Interviewer: The target is a metallopeptidase family protein from unclassified Anaerotignum, possibly a single domain of it: MISMEEFEILADQVANEIPSVFYNGLNGGIRLKEEERLHPLSREKAPVYILGLYIKDEFLGCRIELYYGSFAKVCRNFVKERMIKEIRDVLRHEFQHHVEIMCGNIDLILEDEKELKKIEKRRRRNM

The starting minibinder is: MKIIIASSIAKLLEDGSIRRGYFMVIYRIEDGKPTIIAYANFDFVESEEELKEVAEKLIEMVQ

Predicted structure:
Amino acid sequence: MISMEEFEILADQVANEIPSVFYNGLNGGIRLKEEERLHPLSREKAPVYILGLYIKDEFLGCRIELYYGSFAKVCRNFVKERMIKEIRDVLRHEFQHHVEIMCGNIDLILEDEKELKKIEKRRRRNM
Amino acid sequence: MKIIIASSIAKLLEDGSIRRGYFMVIYRIEDGKPTIIAYANFDFVESEEELKEVAEKLIEMVQ
Repeated sequence: MISMEEFEILADQVANEIPSVFYNGLNGGIRLKEEERLHPLSREKAPVYILGLYIKDEFLGCRIELYYGSFAKVCRNFVKERMIKEIRDVLRHEFQHHVEIMCGNIDLILEDEKELKKIEKRRRRNM
Repeated sequence: MKIIIASSIAKLLEDGSIRRGYFMVIYRIEDGKPTIIAYANFDFVESEEELKEVAEKLIEMVQ
């Protein structure tokens, strides 16, 4: 199991693989957190960890967070090469969200917004 | 003010393998209270109750 310091080195190496244009609009950067984060539906026998988050705030901007504690648990028996692959997969996925949102995949978000509002209306009537 | 949270998650199975999954929630703050606008990519969720629970807890986690 790697240390937080080694995780930081590996994550930085992977981040340098991302083309600079993909960082446009990512004013909060990539933040490495020492803690582990459990998913809300995690169970003792089937733990579910949050490895990374992409957060877009309308006023504060965009950031990515990676959780060393979660990677350490999920990758506890991985050799270094496999660990790097997991970091790469998570980071590339978070950048995919960033690019999709910045390129205006707003129609999918608006469609989901309409569906959620219908559900909220029904909930109020049942109260 | 709209906020988007997209998470990358890993379920650790009993045999030591992992299953990757994702969850996205979009919400806004109205009168100091979060209101969920939309969900997407809701892996490992099996009901509407679980969907809301995950979204609310992710919002708490980020706040």

Designer: All structures and binding effects here are computational predictions, with no experimental measurement behind them.

Interviewer: What do the binder replacements R20V, Y39R and E50N do?

Designer: They are predicted to impair binding severely, leaving no reliable model of the complex. Binder R20 forms salt bridges with target E86 and D89, which valine cannot do. Y39 and E50 rest against the target's L116 and L41, so any of the three could be responsible.

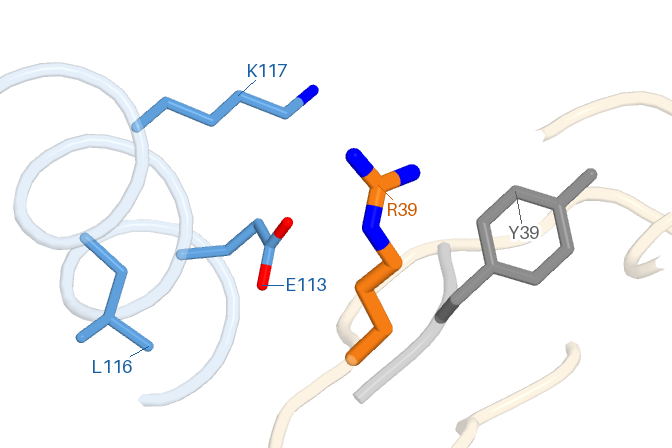
Binder Y39R near target E113, L116 and K117, with the old side chain gray, the new one orange and target residues blue. Here and below, any dashes link polar atoms that lie close in one sampled model; a bond that most other predictions lack is treated as absent in the text.

Interviewer: And A6L with V54E?

Designer: Predicted affinity falls sharply, and the binder's placement becomes uncertain. A6, in the first strand, pairs its backbone with target Y54 and lies against H97, where leucine may be too bulky. Replacing V54 in the helix puts a charge against the target's H39, P40 and L41.

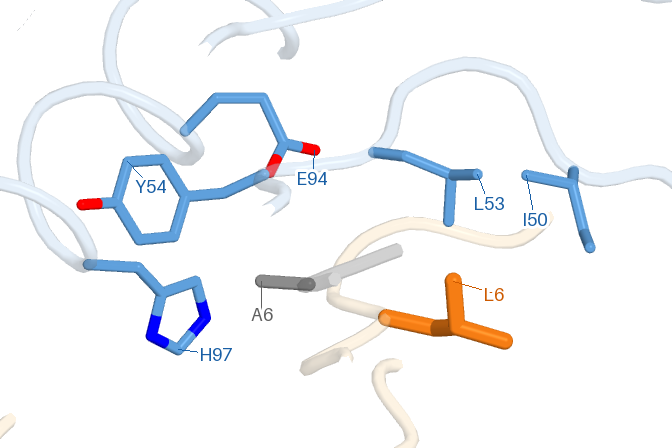
Binder A6L with target I50, L53, Y54, E94 and H97.

Interviewer: How about I18V, F44L and K52R?

Designer: This is a far poorer predicted binder, again without a trustworthy complex. Binder I18 meets the target's hydrophobic V74 and F78, which valine may reach less well. F44 only grazes the target and K52 makes no lasting contact, though neither can be excluded.

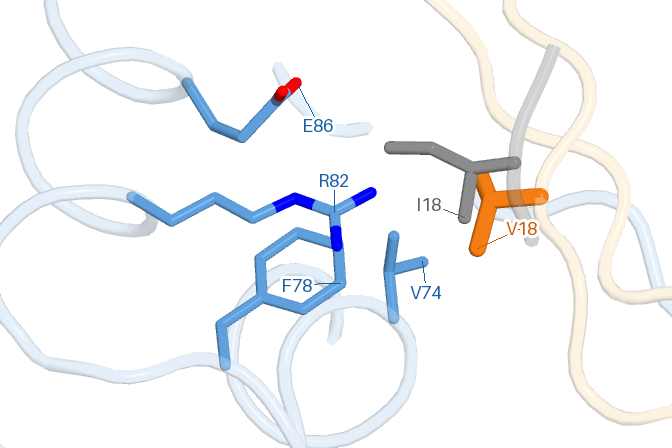
Binder I18V with target V74, F78, R82 and E86.

Interviewer: What happens with tryptophans in the third strand, I36W and A38W?

Designer: The design is predicted to bind worse. Neither original residue holds the target. W38 reaches target L116 and binder F42 gains target I119, but binder M24 loses target H97. The extra bulk may shift how the sheet sits.

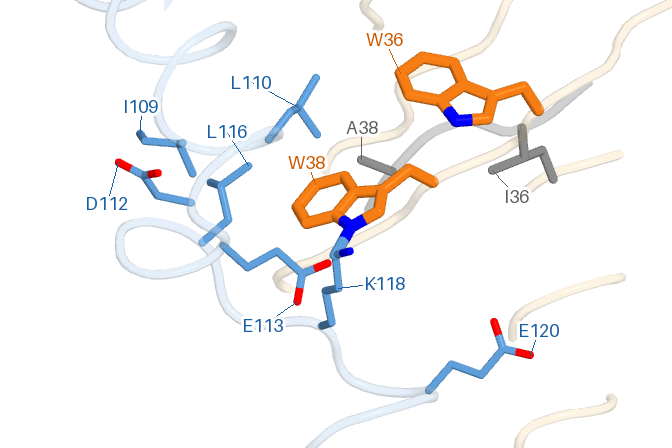
Binder A38W and I36W near target I109, L110, E113 and L116.

Interviewer: What about T35Y, I37D and M61L?

Designer: They are predicted to be damaging. Positions 35 and 37 stay clear of the target. In the helix, M61 lies against target R37 and I50, while leucine keeps only R37. Binder L12 also loses its packing against target P47.

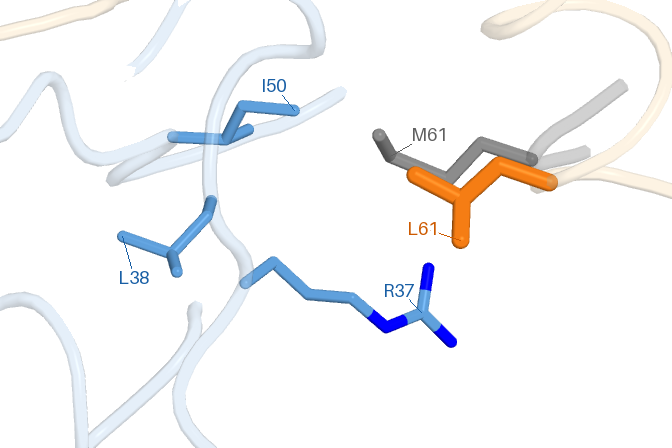
Binder M61L with target R37, L38 and I50.

Interviewer: And I3L, N41D and M61E?

Designer: Predicted affinity rises, making this the best design so far. E61 gives up methionine's packing for a salt bridge with target R37, a plausible source of the gain. L3 still meets target D57, and D41 is peripheral. Binder S7 also gains a hydrogen bond to target G52's backbone, and binder E53 reaches target L41. All three replacements carry forward.

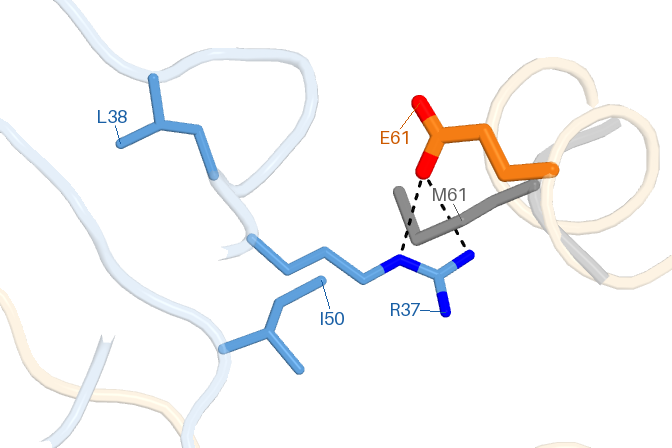
Binder M61E with target R37, L38 and I50.

Interviewer: On that design, what do K11S and A40S do?

Designer: They are predicted to impair binding greatly, and no convincing arrangement emerges. Binder K11 leans on target V48, and A40 now sits against target I119 and K121. Serine is short and polar, so it may serve neither spot.

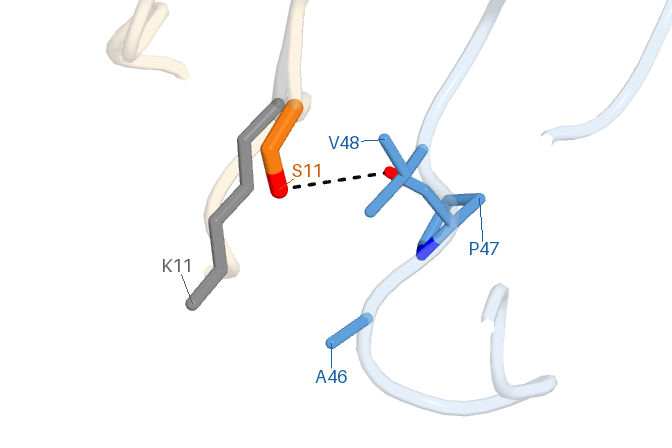
Binder K11S with target A46, P47 and V48.

Interviewer: How does the round with A6T and I37S go?

Designer: It gives a much poorer predicted binder. T6 keeps alanine's contacts and even adds a hydrogen bond to target E94. However, position 37 loses a backbone hydrogen bond with target K117, while binder L12 and E53 lose packing against target P47 and L41. An added hydrogen bond need not improve the whole.

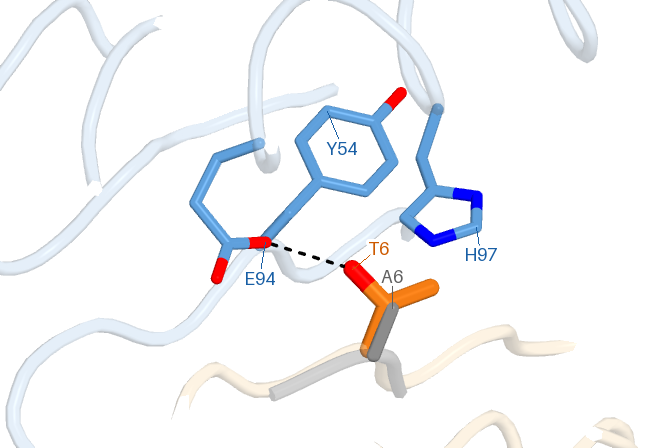
Binder A6T with target Y54, E94 and H97.

Interviewer: And A6L paired with R20L?

Designer: It is predicted to bind far worse, with no dependable complex. Leucine may crowd position 6, and at 20 it cannot keep the salt bridge to target E86. Both positions featured in earlier setbacks, but never alone.

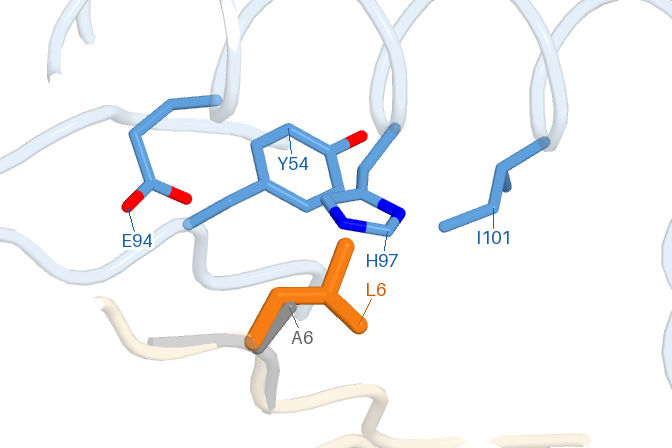
Binder A6L with target Y54, E94, H97 and I101.

Interviewer: What about T35V and E48T?

Designer: The pair is predicted to be advantageous and joins the best design so far. V35 stays off the target, and T48 only brushes target L116, where glutamate rested. Binder L3, L12 and R20 gain contact with target E58, Y49 and L51 respectively, while M1 loses target F59 and K2 loses its hydrogen bonds to target E58. These mixed changes don't clearly explain the gain, although valine generally suits strands.

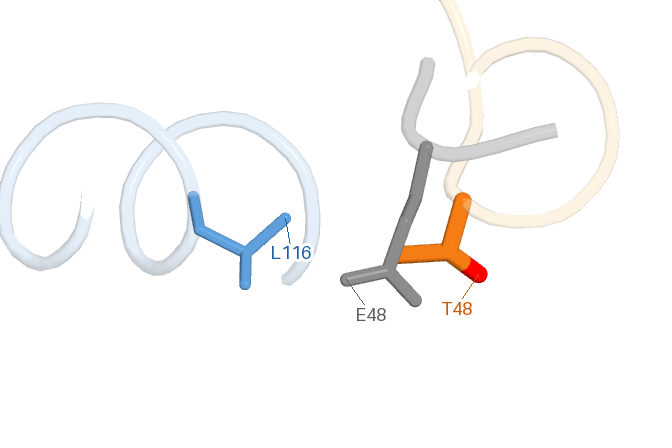
Binder E48T beside target L116.

Interviewer: How do L3K and F42V compare with that?

Designer: Predicted affinity falls. K3 forms a salt bridge with target D57, replacing leucine's packing against D57 and E58. But V42 lacks phenylalanine's contact with target I119, and binder S8 loses its hydrogen bond to target E94. Those losses may outweigh the charge pair.

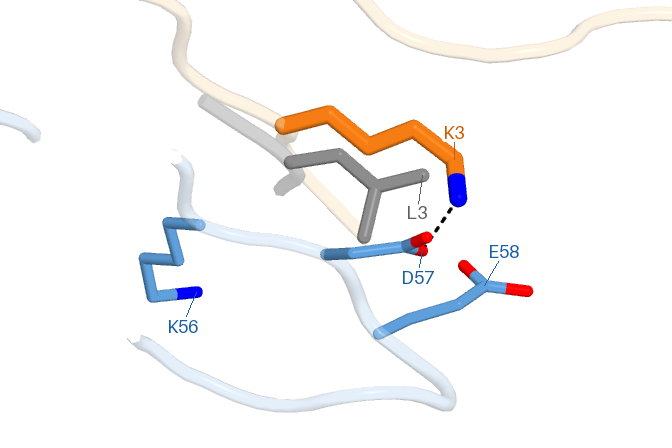
Binder L3K with target K56, D57 and E58.

Interviewer: And the loop replacements E14K and F44R?

Designer: They are predicted to be very damaging. The old residues merely skim target K45 and L41, and the new ones hold nothing. Elsewhere, binder I9, I26 and F42 lose target Y49, I109 and I119 respectively, suggesting a wider disturbance.

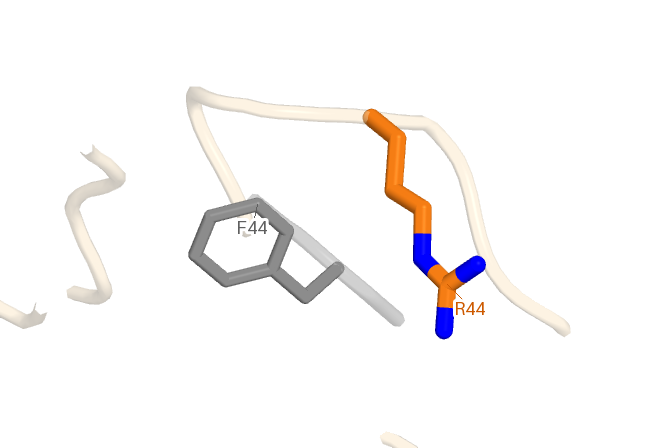
Binder F44R, with the old binder laid onto the new pose and no target residue close enough to draw.

Interviewer: What do A6D and I37T give?

Designer: A better predicted binder, now the best design so far. D6 keeps the backbone pairing with target Y54, trades contact with H97 for Y54 and E94, and hydrogen-bonds to H93. That bond may offset the like charge of nearby E94. Position 37 is off the target before and after, while binder D41 gains a hydrogen bond to target H97 and F44 settles against target L41. Neither replacement can take sole credit.

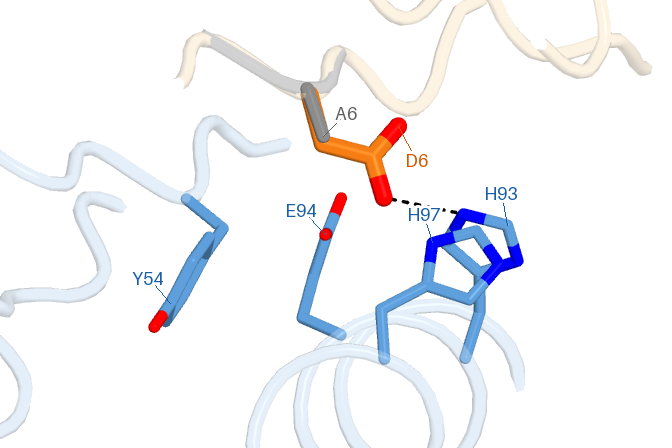
Binder A6D with target Y54, H93, E94 and H97.

Interviewer: What about I5T, D6Y and T48D?

Designer: Predicted affinity drops steeply. Y6 retains the backbone pairing and meets target H97, but loses the bond to H93. T5 remains marginal, and D48 loses threonine's faint contacts. Binder I4, S7 and S8 also lose interactions with target Y54, H39 and V90, as though the large ring unsettles the strand.

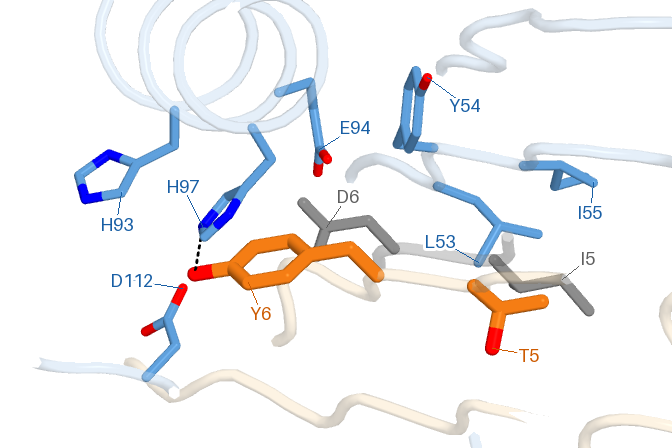
Binder D6Y and I5T near target L53, Y54, I55, H93, E94 and H97.

Interviewer: And D6T with S8P?

Designer: They are predicted to impair binding heavily, leaving the complex unresolved. Binder S8 makes backbone hydrogen bonds with target L51 and G52 and also bonds to E94. Proline lacks both the backbone NH and the hydroxyl, making it a likely culprit, though D6's carboxylate goes too.

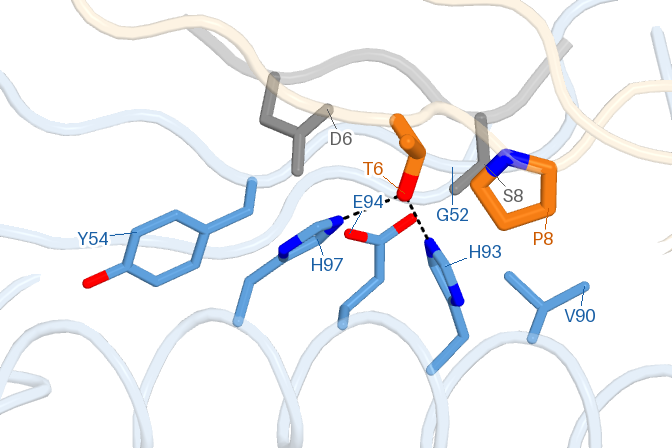
Binder S8P and D6T with target G52, Y54, V90, H93, E94 and H97.

Interviewer: How do K2Q, M24V and A40S fare?

Designer: The design is predicted to bind much worse, with no credible placement. Binder K2 bonds to target K56 through backbone, and M24 lies against target H97, perhaps beyond valine's reach. A40 has no lasting contact here, but A40S accompanied an earlier collapse and might disturb the binder itself.

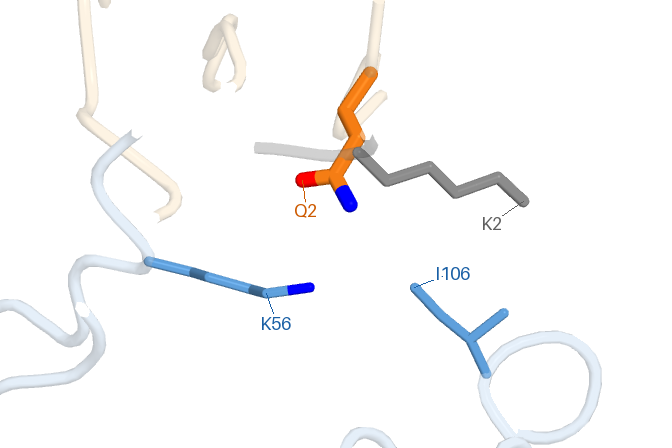
Binder K2Q near target K56 and I106, with the variant laid onto the earlier design's pose.

Interviewer: And M1P, K11R and L58M?

Designer: They are predicted to be tolerated, with essentially no change, and are not kept. P1 loosens contact with target E58. R11 retains target V48 and adds A46, but nears the like-charged R43. M58 adds target I50 to H39 and P40. Binder L12 reaches target R76, and E61 swaps a backbone hydrogen bond for a salt bridge with target R37. Gains and costs may cancel.

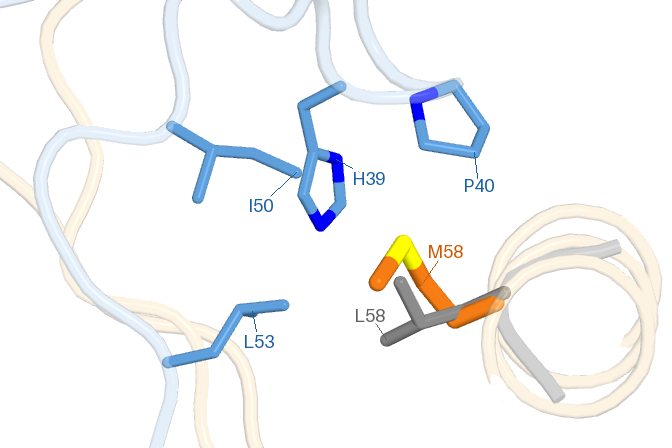
Binder L58M with target H39, P40, I50 and L53.

Interviewer: Which design is best overall?

Designer: The one carrying I3L, A6D, T35V, I37T, N41D, E48T and M61E, a far better predicted binder than the start, with a confidently modelled interface: MKLIIDSSIAKLLEDGSIRRGYFMVIYRIEDGKPVITAYADFDFVESTEELKEVAEKLIEEVQ

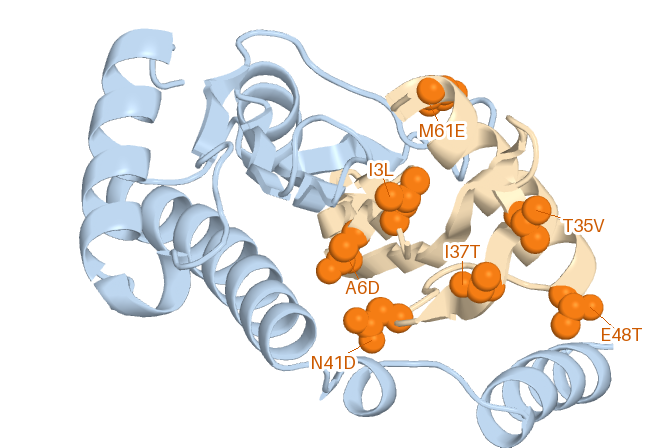
The final complex, with the target pale blue, the binder pale orange and side chains that differ from the start as orange spheres.

Interviewer: So what does this target want from a binder?

Designer: The predictions favor a strand whose positions 4, 6, 8, 10 and 12 pair backbones with the target from K56 to P47. Along it, they favor hydrophobic I4 and I9, aspartate at 6 beside target H93, and serine at 8 for target E94.

The second strand supplies hydrophobic I18 for target V74 and F78, positive R20 for E86, and Y22 and M24 against H93 and H97. In the loop, binder D41 bonds to target H97, and aromatic F42 and F44 cover target I119 and L41. The helix sets nonpolar V54 and L58 against the target's H39 to L41 stretch, with acidic E61 near target R37.

The predictions disfavor leucine, threonine or tyrosine at binder position 6, proline at 8, losing arginine at 20, serine at 40, and shrinking the side chains at 18, 24 or 42. Every replacement came with others, so these preferences remain inferences.